# Editing an antibody Fv against a Paenibacillus BppU domain protein

The binder covers a patch of strands and adjoining loops on its target, a BppU N-terminal domain-containing protein from Paenibacillus. All structures and outcomes here are computed, and none has been confirmed by experiment.

Target: MAMKNQNFEMFAGDTKNVTVTVTGVDLTGASVKWAMKKSIYNAEPDVYKDTLTGVTITAPDKFVIAFKPADTAALSGGFYHEAEVTDASGNVSTLLSGTITVNRSGV

Starting Fv: VH: QVQLKESGPGLVAPSQSLSITCTVSGFSFTSSADNWIRQPPGKGLEWLGMIYYNGGTEYNSALKSRLSITKDNSKSQVFLKMNSLQTDDTARYYCARESDSDELAGVLAYWGQGTLVTVSA VL: DIQMTQTTSSLSASLGDRVTISCRASHDIYGFLNWYQQKPDGTLKLLIYYADELYSGVPSRFSGSGSGTDYSLTISNLEQEDVATYFCQQFNRPPRTFGGGTKLEIK

The predicted pose of the binder on its target:
Amino acid sequence: MAMKNQNFEMFAGDTKNVTVTVTGVDLTGASVKWAMKKSIYNAEPDVYKDTLTGVTITAPDKFVIAFKPADTAALSGGFYHEAEVTDASGNVSTLLSGTITVNRSGV
Amino acid sequence: QVQLKESGPGLVAPSQSLSITCTVSGFSFTSSADNWIRQPPGKGLEWLGMIYYNGGTEYNSALKSRLSITKDNSKSQVFLKMNSLQTDDTARYYCARESDSDELAGVLAYWGQGTLVTVSA
Amino acid sequence: DIQMTQTTSSLSASLGDRVTISCRASHDIYGFLNWYQQKPDGTLKLLIYYADELYSGVPSRFSGSGSGTDYSLTISNLEQEDVATYFCQQFNRPPRTFGGGTKLEIK
Repeated sequence: MAMKNQNFEMFAGDTKNVTVTVTGVDLTGASVKWAMKKSIYNAEPDVYKDTLTGVTITAPDKFVIAFKPADTAALSGGFYHEAEVTDASGNVSTLLSGTITVNRSGV
Repeated sequence: QVQLKESGPGLVAPSQSLSITCTVSGFSFTSSADNWIRQPPGKGLEWLGMIYYNGGTEYNSALKSRLSITKDNSKSQVFLKMNSLQTDDTARYYCARESDSDELAGVLAYWGQGTLVTVSA
Repeated sequence: DIQMTQTTSSLSASLGDRVTISCRASHDIYGFLNWYQQKPDGTLKLLIYYADELYSGVPSRFSGSGSGTDYSLTISNLEQEDVATYFCQQFNRPPRTFGGGTKLEIK
């Protein structure tokens, strides 16, 4: 079952590492896809990361999202985000969902 | 205070197996991962693999067929086994433990002193 | 696999100098990089984590920087105790490879 209401805030243009803790799944040998969107109905994510590009699995229940300044420098306001896992056996499931608030930087 | 100590055989003949024990002592053992690293004489560090608290493992793909990492949480011990040793497996073998804090996830905060293993006929 | 290259294998400097040790990744590693110090007796210690965070108890004359594929460790006001070999390590994805090391000597 996906973890809902995983909400956090950040400032546009920050370098930021976000650790996500999950339940009910073993991330050993898995891959993770993560995206944030202004609307869940948008075809293209505003930010996309995966275990090849900006996500690292650090524990069986944890992964880290690395935000670069360019990922969010032009963004502000509320975004929907979610992650999907493909486990070591090839099973695909929604891992979490929630909202991200991107606060406008004054610089 | 976390302390790690490796214990191994010292001298091993080619084609035999290596077994090294890492004994971990101190506070806070609840969710840390343990890594194995080796250093051939005069050379750099090579990551061999790791084991999470729950027993899940990751291995260096170049060595995966010869490696096994296991643990006994009740004894605070982590084990490295390597099969089919050759002379170029001569190295100092280190265990290292990650911190259990989210800030230091993936970071080798604690190191043993290393144990020298020589593979020689 | 991600290859980590420290092209300078040996570096000689004077007490009080500022030295910079470089580390290059074959692929973007998103700041998932640590720096370790190995003393001549073989003892290993963490210095910098996540590219630029100073580990507790490490002198403030050590600093890390970089992004993408290019990272560096800087030691300002070099002291005799800094005689060591310095290794970078990426942990973006397994295998968690080390650079070849840079040996620092005082002349």

Numbering is sequential along each chain. Binder residues are marked VH or VL, and unmarked residues are the target's. Each step edits the current lead, the best design so far.

## Step 1: VL Y30P and F91W

Do these edits damage the interface?

Result: Yes, predicted binding suffers greatly. In the starting design, VL Y30 in CDR-L1 rests against T53, G54 and K68, while VL F91 in CDR-L3 touches T56 and hydrogen-bonds to it through its backbone. The variant has no reliable placement. Either proline's rigidity or tryptophan's bulk could be responsible.

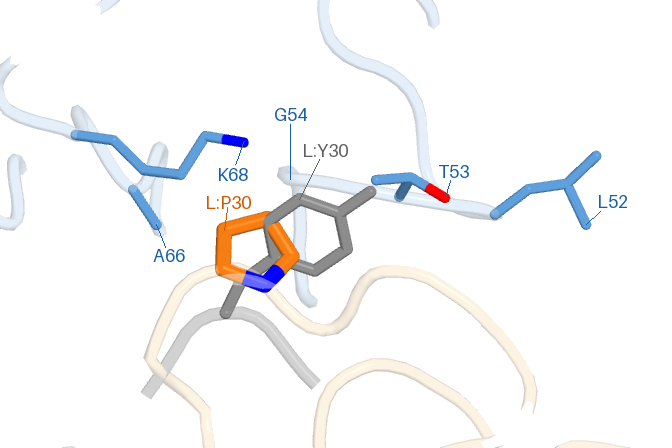
VL Y30P near T53, G54 and K68, with the old side chain gray, the new one orange and target residues blue. In every panel, a dashed line is a polar contact in that particular model; the text counts only contacts that most of the models share.

## Step 2: VL N92Q

Which binds more strongly, this variant or the current lead?

Result: The variant is predicted to be far stronger and becomes the lead. This CDR-L3 position keeps its backbone hydrogen bond to T56 and adds bonds to the backbone of T51, G54 and V55. Glutamine's extra carbon probably lets its amide reach a loop that asparagine cannot.

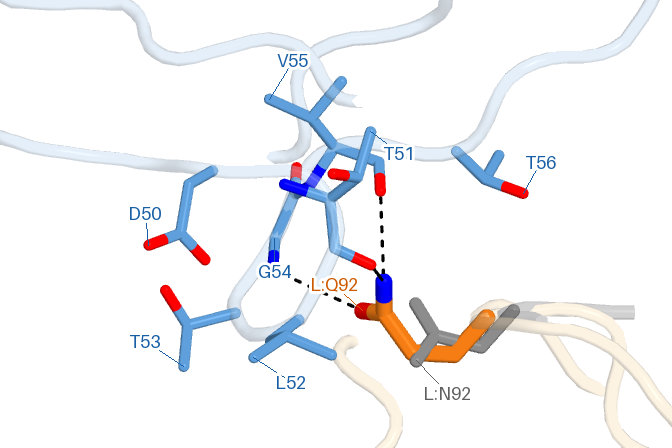
VL N92Q beside T51, G54, V55 and T56.

## Step 3: VH Y53S, L104E and A105P

Would these edits raise or lower binding?

Result: Lower it, by prediction. VH 53 in CDR-H2 and VH 104 in CDR-H3 lack stable target contacts before and after. Proline at VH 105 touches T58 as alanine does, but VH D102 leaves T19, suggesting a shift in CDR-H3.

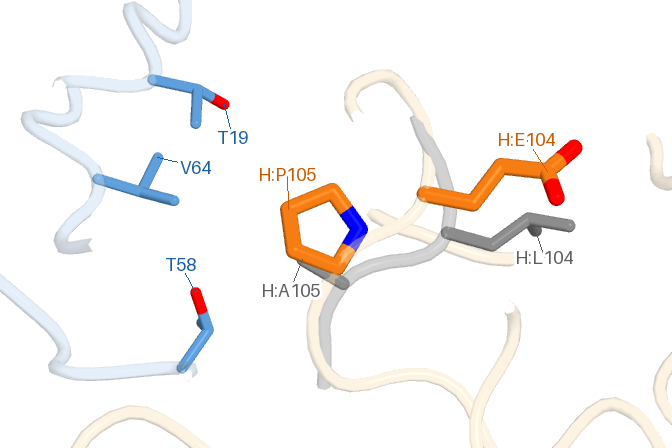
VH A105P and L104E, with T19, T58 and V64.

## Step 4: VH A105P

Does this edit alone loosen the binder's hold?

Result: Yes, the modelled hold weakens. The T58 contact survives, but VH D102 loses T19, VL F32 loses G54, and VL F91 loses its backbone bond to T56. New contacts, including VH Y53 to D61, do not compensate. Proline restricts the backbone and may reseat the Fv.

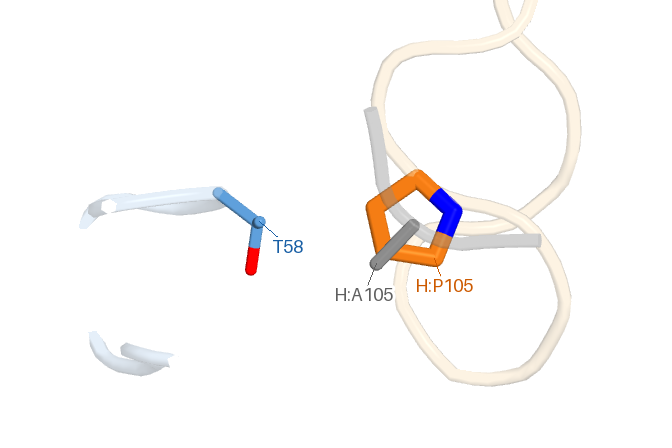
VH A105P beside T58.

## Step 5: VH E58H, VH D102L and VL Q92S

Is the interface harmed by this combination?

Result: Yes, binding is expected to suffer. Serine at VL 92 keeps the T56 bond but seems too short for T51, G54 and V55. Leucine at VH 102 touches K62 but gives up aspartate's salt bridge and T19 contact. VH 58 in CDR-H2 only grazes the target, before and after. The lost polar contacts are plausible causes.

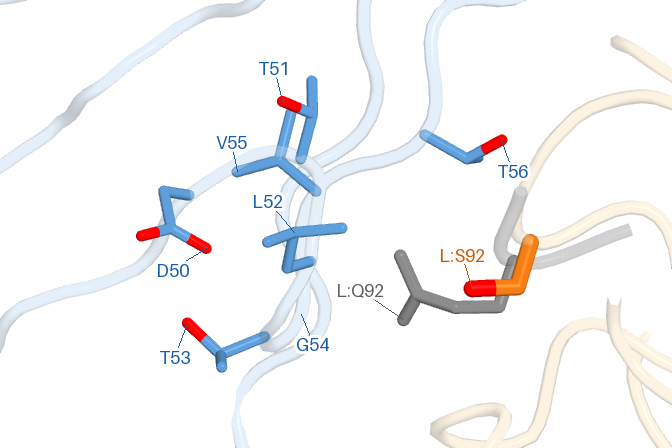
VL Q92S beside T51, G54, V55 and T56.

## Step 6: VH Y53S and A105P

How does this pair rank against the current lead?

Result: The lead is predicted to bind far more strongly. VH 53 still lacks a stable contact, VH P105 still meets T58, and VH D102 again loses T19. These contacts do not explain why the drop exceeds that of step 3.

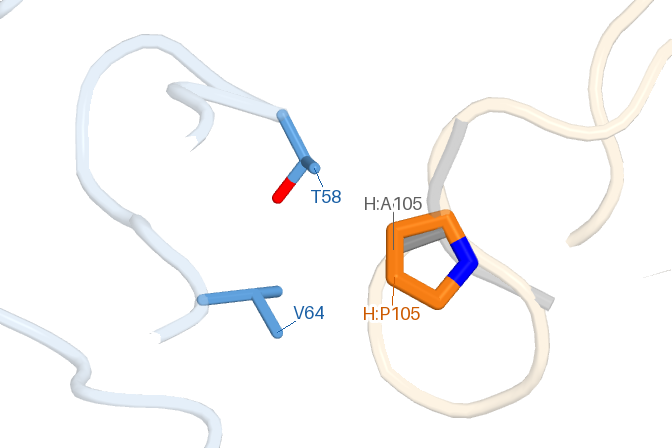
VH A105P with T58 and V64.

## Step 7: VH L104E

Should binding rise or fall with this edit?

Result: Neither; predicted binding is about unchanged, and the lead stays. Neither leucine nor glutamate engages the target consistently, which probably explains why a charge is tolerated here.

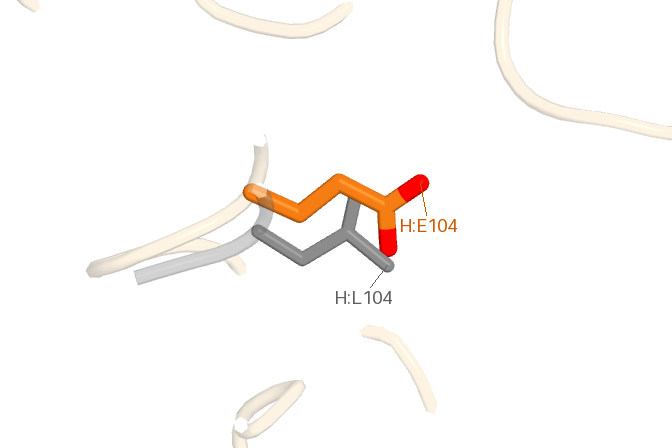
VH L104E, with no target residue close enough to draw.

## Step 8: VL Y30T, F32S and Q92S

Do these edits reduce the binder's grip?

Result: Yes, the predicted grip is much weaker, and the model cannot place the variant reliably. In the lead, VL F32 in CDR-L1 lies across G54, T56, V64 and A66, while VL Y30 and VL Q92 engage the loop around G54. Shrinking them together probably strips away both packing and hydrogen bonds.

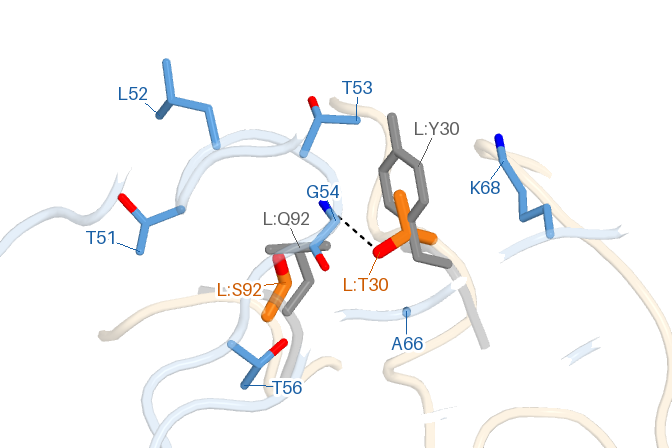
VL Y30T and Q92S near T51, T53, G54, T56 and K68.

## Step 9: VL D28E and F32I

Does the interface suffer from this pair?

Result: Yes, severely, according to the prediction. Glutamate at VL 28 in CDR-L1 preserves the salt bridge with K68. Isoleucine at VL 32 keeps T56 and A66 but loses G54 and V64, and VL F91 loses its T56 bond. A branched side chain seems to cover this patch less well than a flat ring.

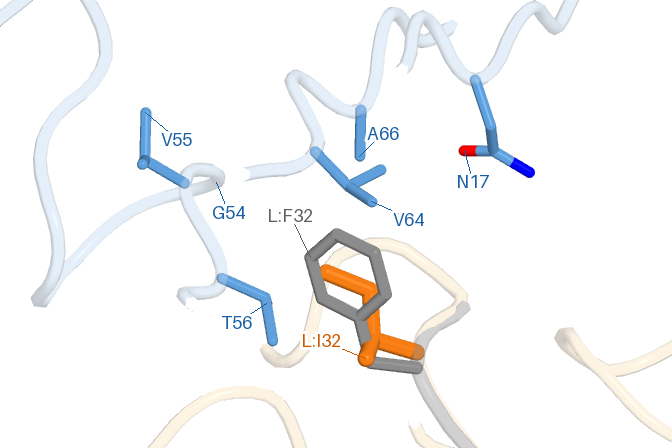
VL F32I near G54, T56, V64 and A66.

## Step 10: VH Y52Q, VL F32H and VL R93F

Which is stronger, the current lead or this variant?

Result: The lead, by a wide predicted margin. In the lead, VH Y52 in CDR-H2 covers T28, A59 and P60, and VL R93 in CDR-L3 leans on L52. The variant finds no dependable binding position. More polar residues at VH 52 and VL 32 may pack poorly, but no single edit can be blamed.

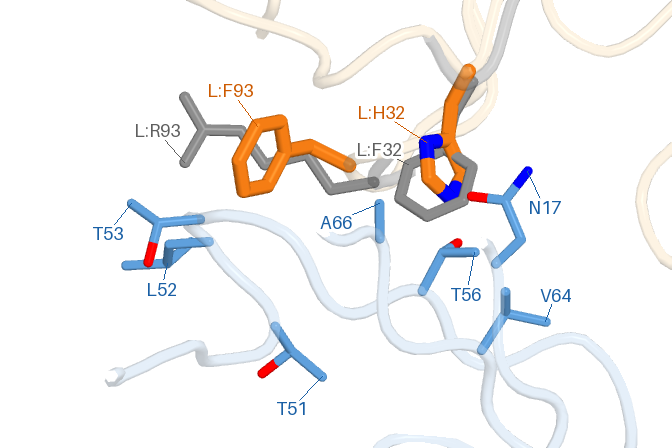
VL F32H and R93F, laid onto the earlier design's pose, near L52, T56, V64 and A66.

## Step 11: VH Y53S

Would this edit alone move binding up or down?

Result: Down, in the prediction. Tyrosine has no consistent contact in the lead, and serine merely brushes P60, so the contacts leave the loss unexplained. The D61 bond seen in step 4 suggests that tyrosine has useful reach.

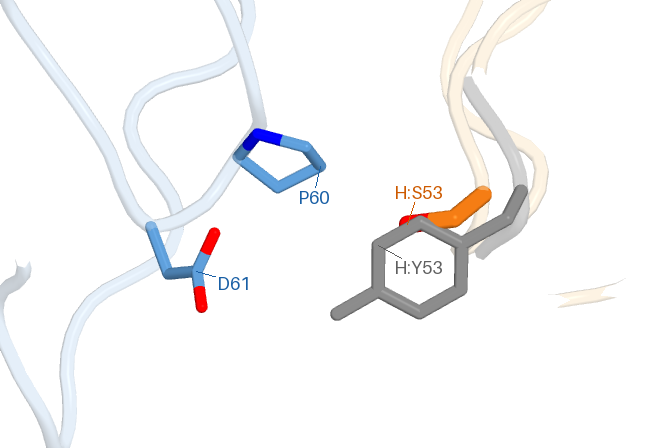
VH Y53S near P60 and D61.

## Step 12: VH D102Y and VL F32W

Does the binder hold less firmly with these edits?

Result: Yes, the computed hold is far weaker. Tyrosine at VH 102 touches K62 without a salt bridge. Tryptophan at VL 32 hydrogen-bonds to T56 and reaches T58, but leaves G54 and A66. VL F91 loses T56 and VL Q92 loses T51, so the larger ring may be crowding CDR-L3.

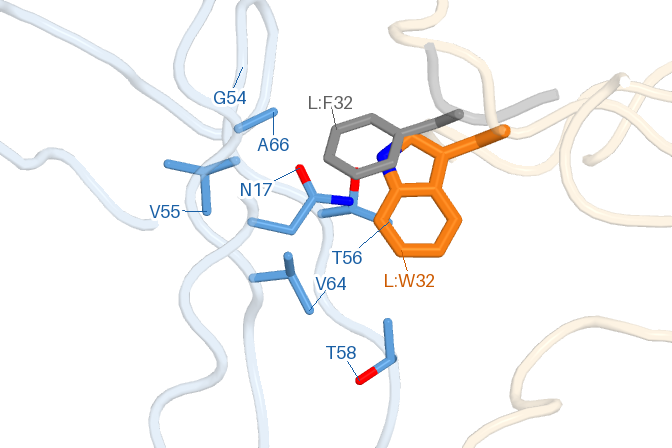
VL F32W near G54, T56, T58, V64 and A66.

## Step 13: VH E58R and VL F32I

Do these edits impair the interface?

Result: Yes, predicted binding falls sharply. Arginine at VH 58 skims G29, as glutamate does. Isoleucine at VL 32 retains only A66, while VL F91 loses T56 and VL R96 loses its hydrogen bond to the I57 backbone. The lost contacts point toward the VL edit without isolating it.

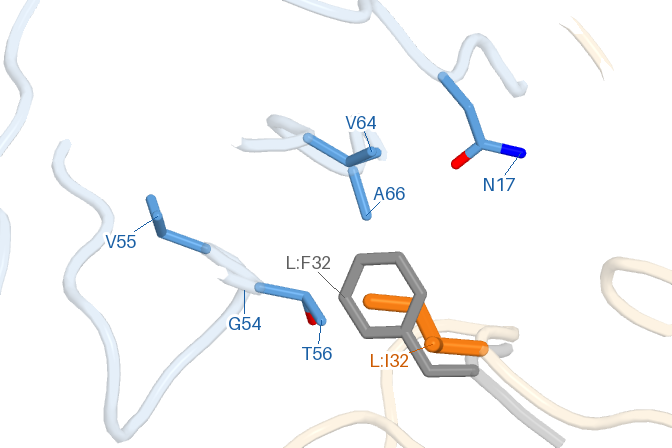
VL F32I with G54, T56, V64 and A66.

## Step 14: VL F32I and R93T

Which ranks higher, this variant or the current lead?

Result: The lead is predicted to bind more strongly. Threonine at VL 93 trades packing against L52 for a hydrogen bond to the T51 backbone. Isoleucine at VL 32 only brushes T56 and A66, and the bond from VL F91 to T56 disappears again. Phenylalanine may help position CDR-L3.

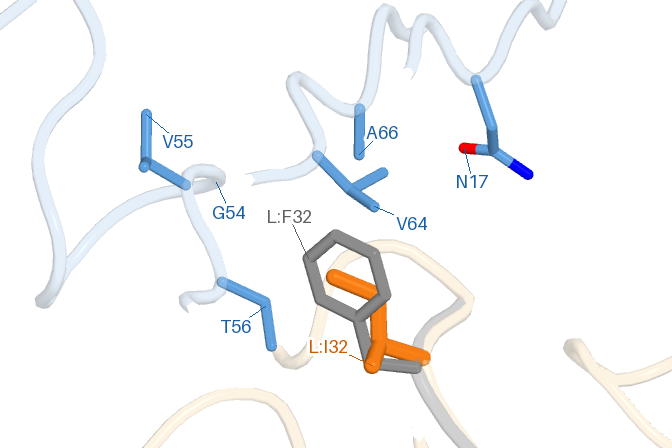
VL F32I beside T56, V64 and A66.

## Step 15: VH F29L and E58L

Would this pair strengthen or weaken binding?

Result: Strengthen it, by prediction, and both edits enter the lead. VH 29 in CDR-H1 has no stable target contact either way. Leucine at VH 58 grazes T28 as well as G29, while VH D102 loses T19. Histidine makes the same light contacts in step 5, so they do not explain the gain.

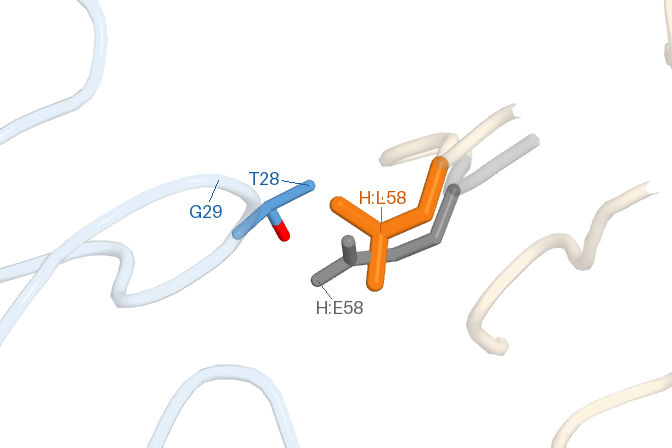
VH E58L near T28 and G29.

## Step 16: VH L104E, VH L108I and VL E53N

Do these edits weaken the binder's hold?

Result: No, the predicted hold is firmer, and the variant becomes the lead. None of these CDR-H3 and CDR-L2 positions contacts the target consistently, before or after. VL Y50 regains the N17 contact of the starting design, while VL R96 loses I57. The benefit may be indirect. VH L104E alone is neutral in step 7, hinting at the other edits or the combination.

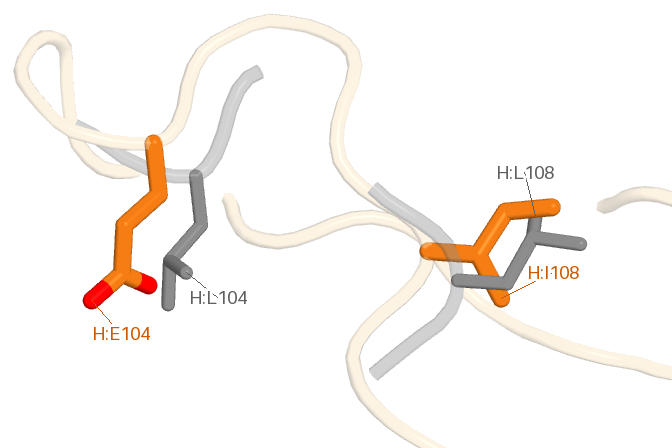
VH L104E and L108I, with no target residue close enough to draw.

## Step 17: VL Y50D

Does this edit damage the interface?

Result: Yes, binding is predicted to suffer, so the lead stays. Tyrosine in CDR-L2 rests against N17, whereas aspartate makes no lasting contact, and VL F32 also loses G54. The short, charged side chain probably cannot replace the ring's packing.

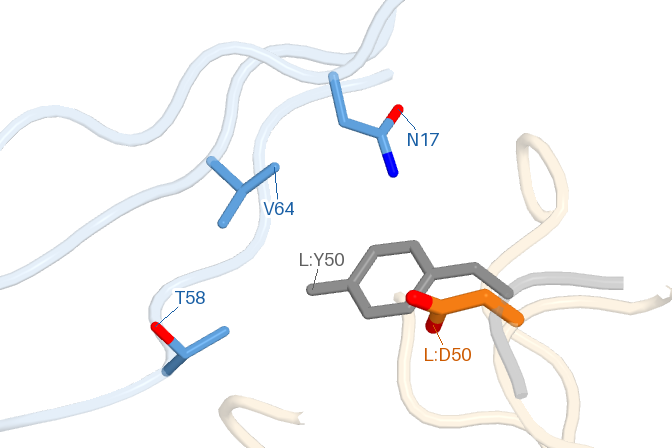
VL Y50D near N17, T58 and V64.

## The overall best design

The step 16 design is best, with a confidently modelled interface and far stronger predicted binding than the start. It carries VH F29L, E58L, L104E and L108I, plus VL E53N and N92Q.

Final Fv: VH: QVQLKESGPGLVAPSQSLSITCTVSGFSLTSSADNWIRQPPGKGLEWLGMIYYNGGTLYNSALKSRLSITKDNSKSQVFLKMNSLQTDDTARYYCARESDSDEEAGVIAYWGQGTLVTVSA VL: DIQMTQTTSSLSASLGDRVTISCRASHDIYGFLNWYQQKPDGTLKLLIYYADNLYSGVPSRFSGSGSGTDYSLTISNLEQEDVATYFCQQFQRPPRTFGGGTKLEIK

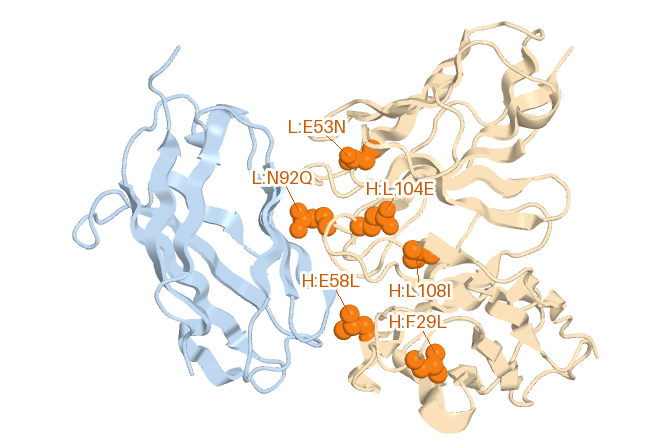
The final complex, with the target pale blue, the binder pale orange and side chains that differ from the start as orange spheres.

## What this target wants from a binder

The predictions favor glutamine at VL 92, long enough to hydrogen-bond to the backbone of T51, G54 and V55. They also favor aromatic packing: VL Y30 on T53 and G54, VL F32 across T56, V64 and A66, VL F91 on T56, VL Y50 on N17, and VH Y52 and Y53 around P60. In the final model, VH Y53 also bonds to D61 and VH N54 to D26, while acidic VL D28 and VH D102 pair with K68 and K62.

The predictions disfavor proline at VH 105, serine at VH 53 and aspartate at VL 50, each tested alone. Every variant replacing VL F32 or VH D102 also fares worse, though always with other edits present. Positions with little direct contact, such as VH 58 and VH 104, appear to leave more room for change.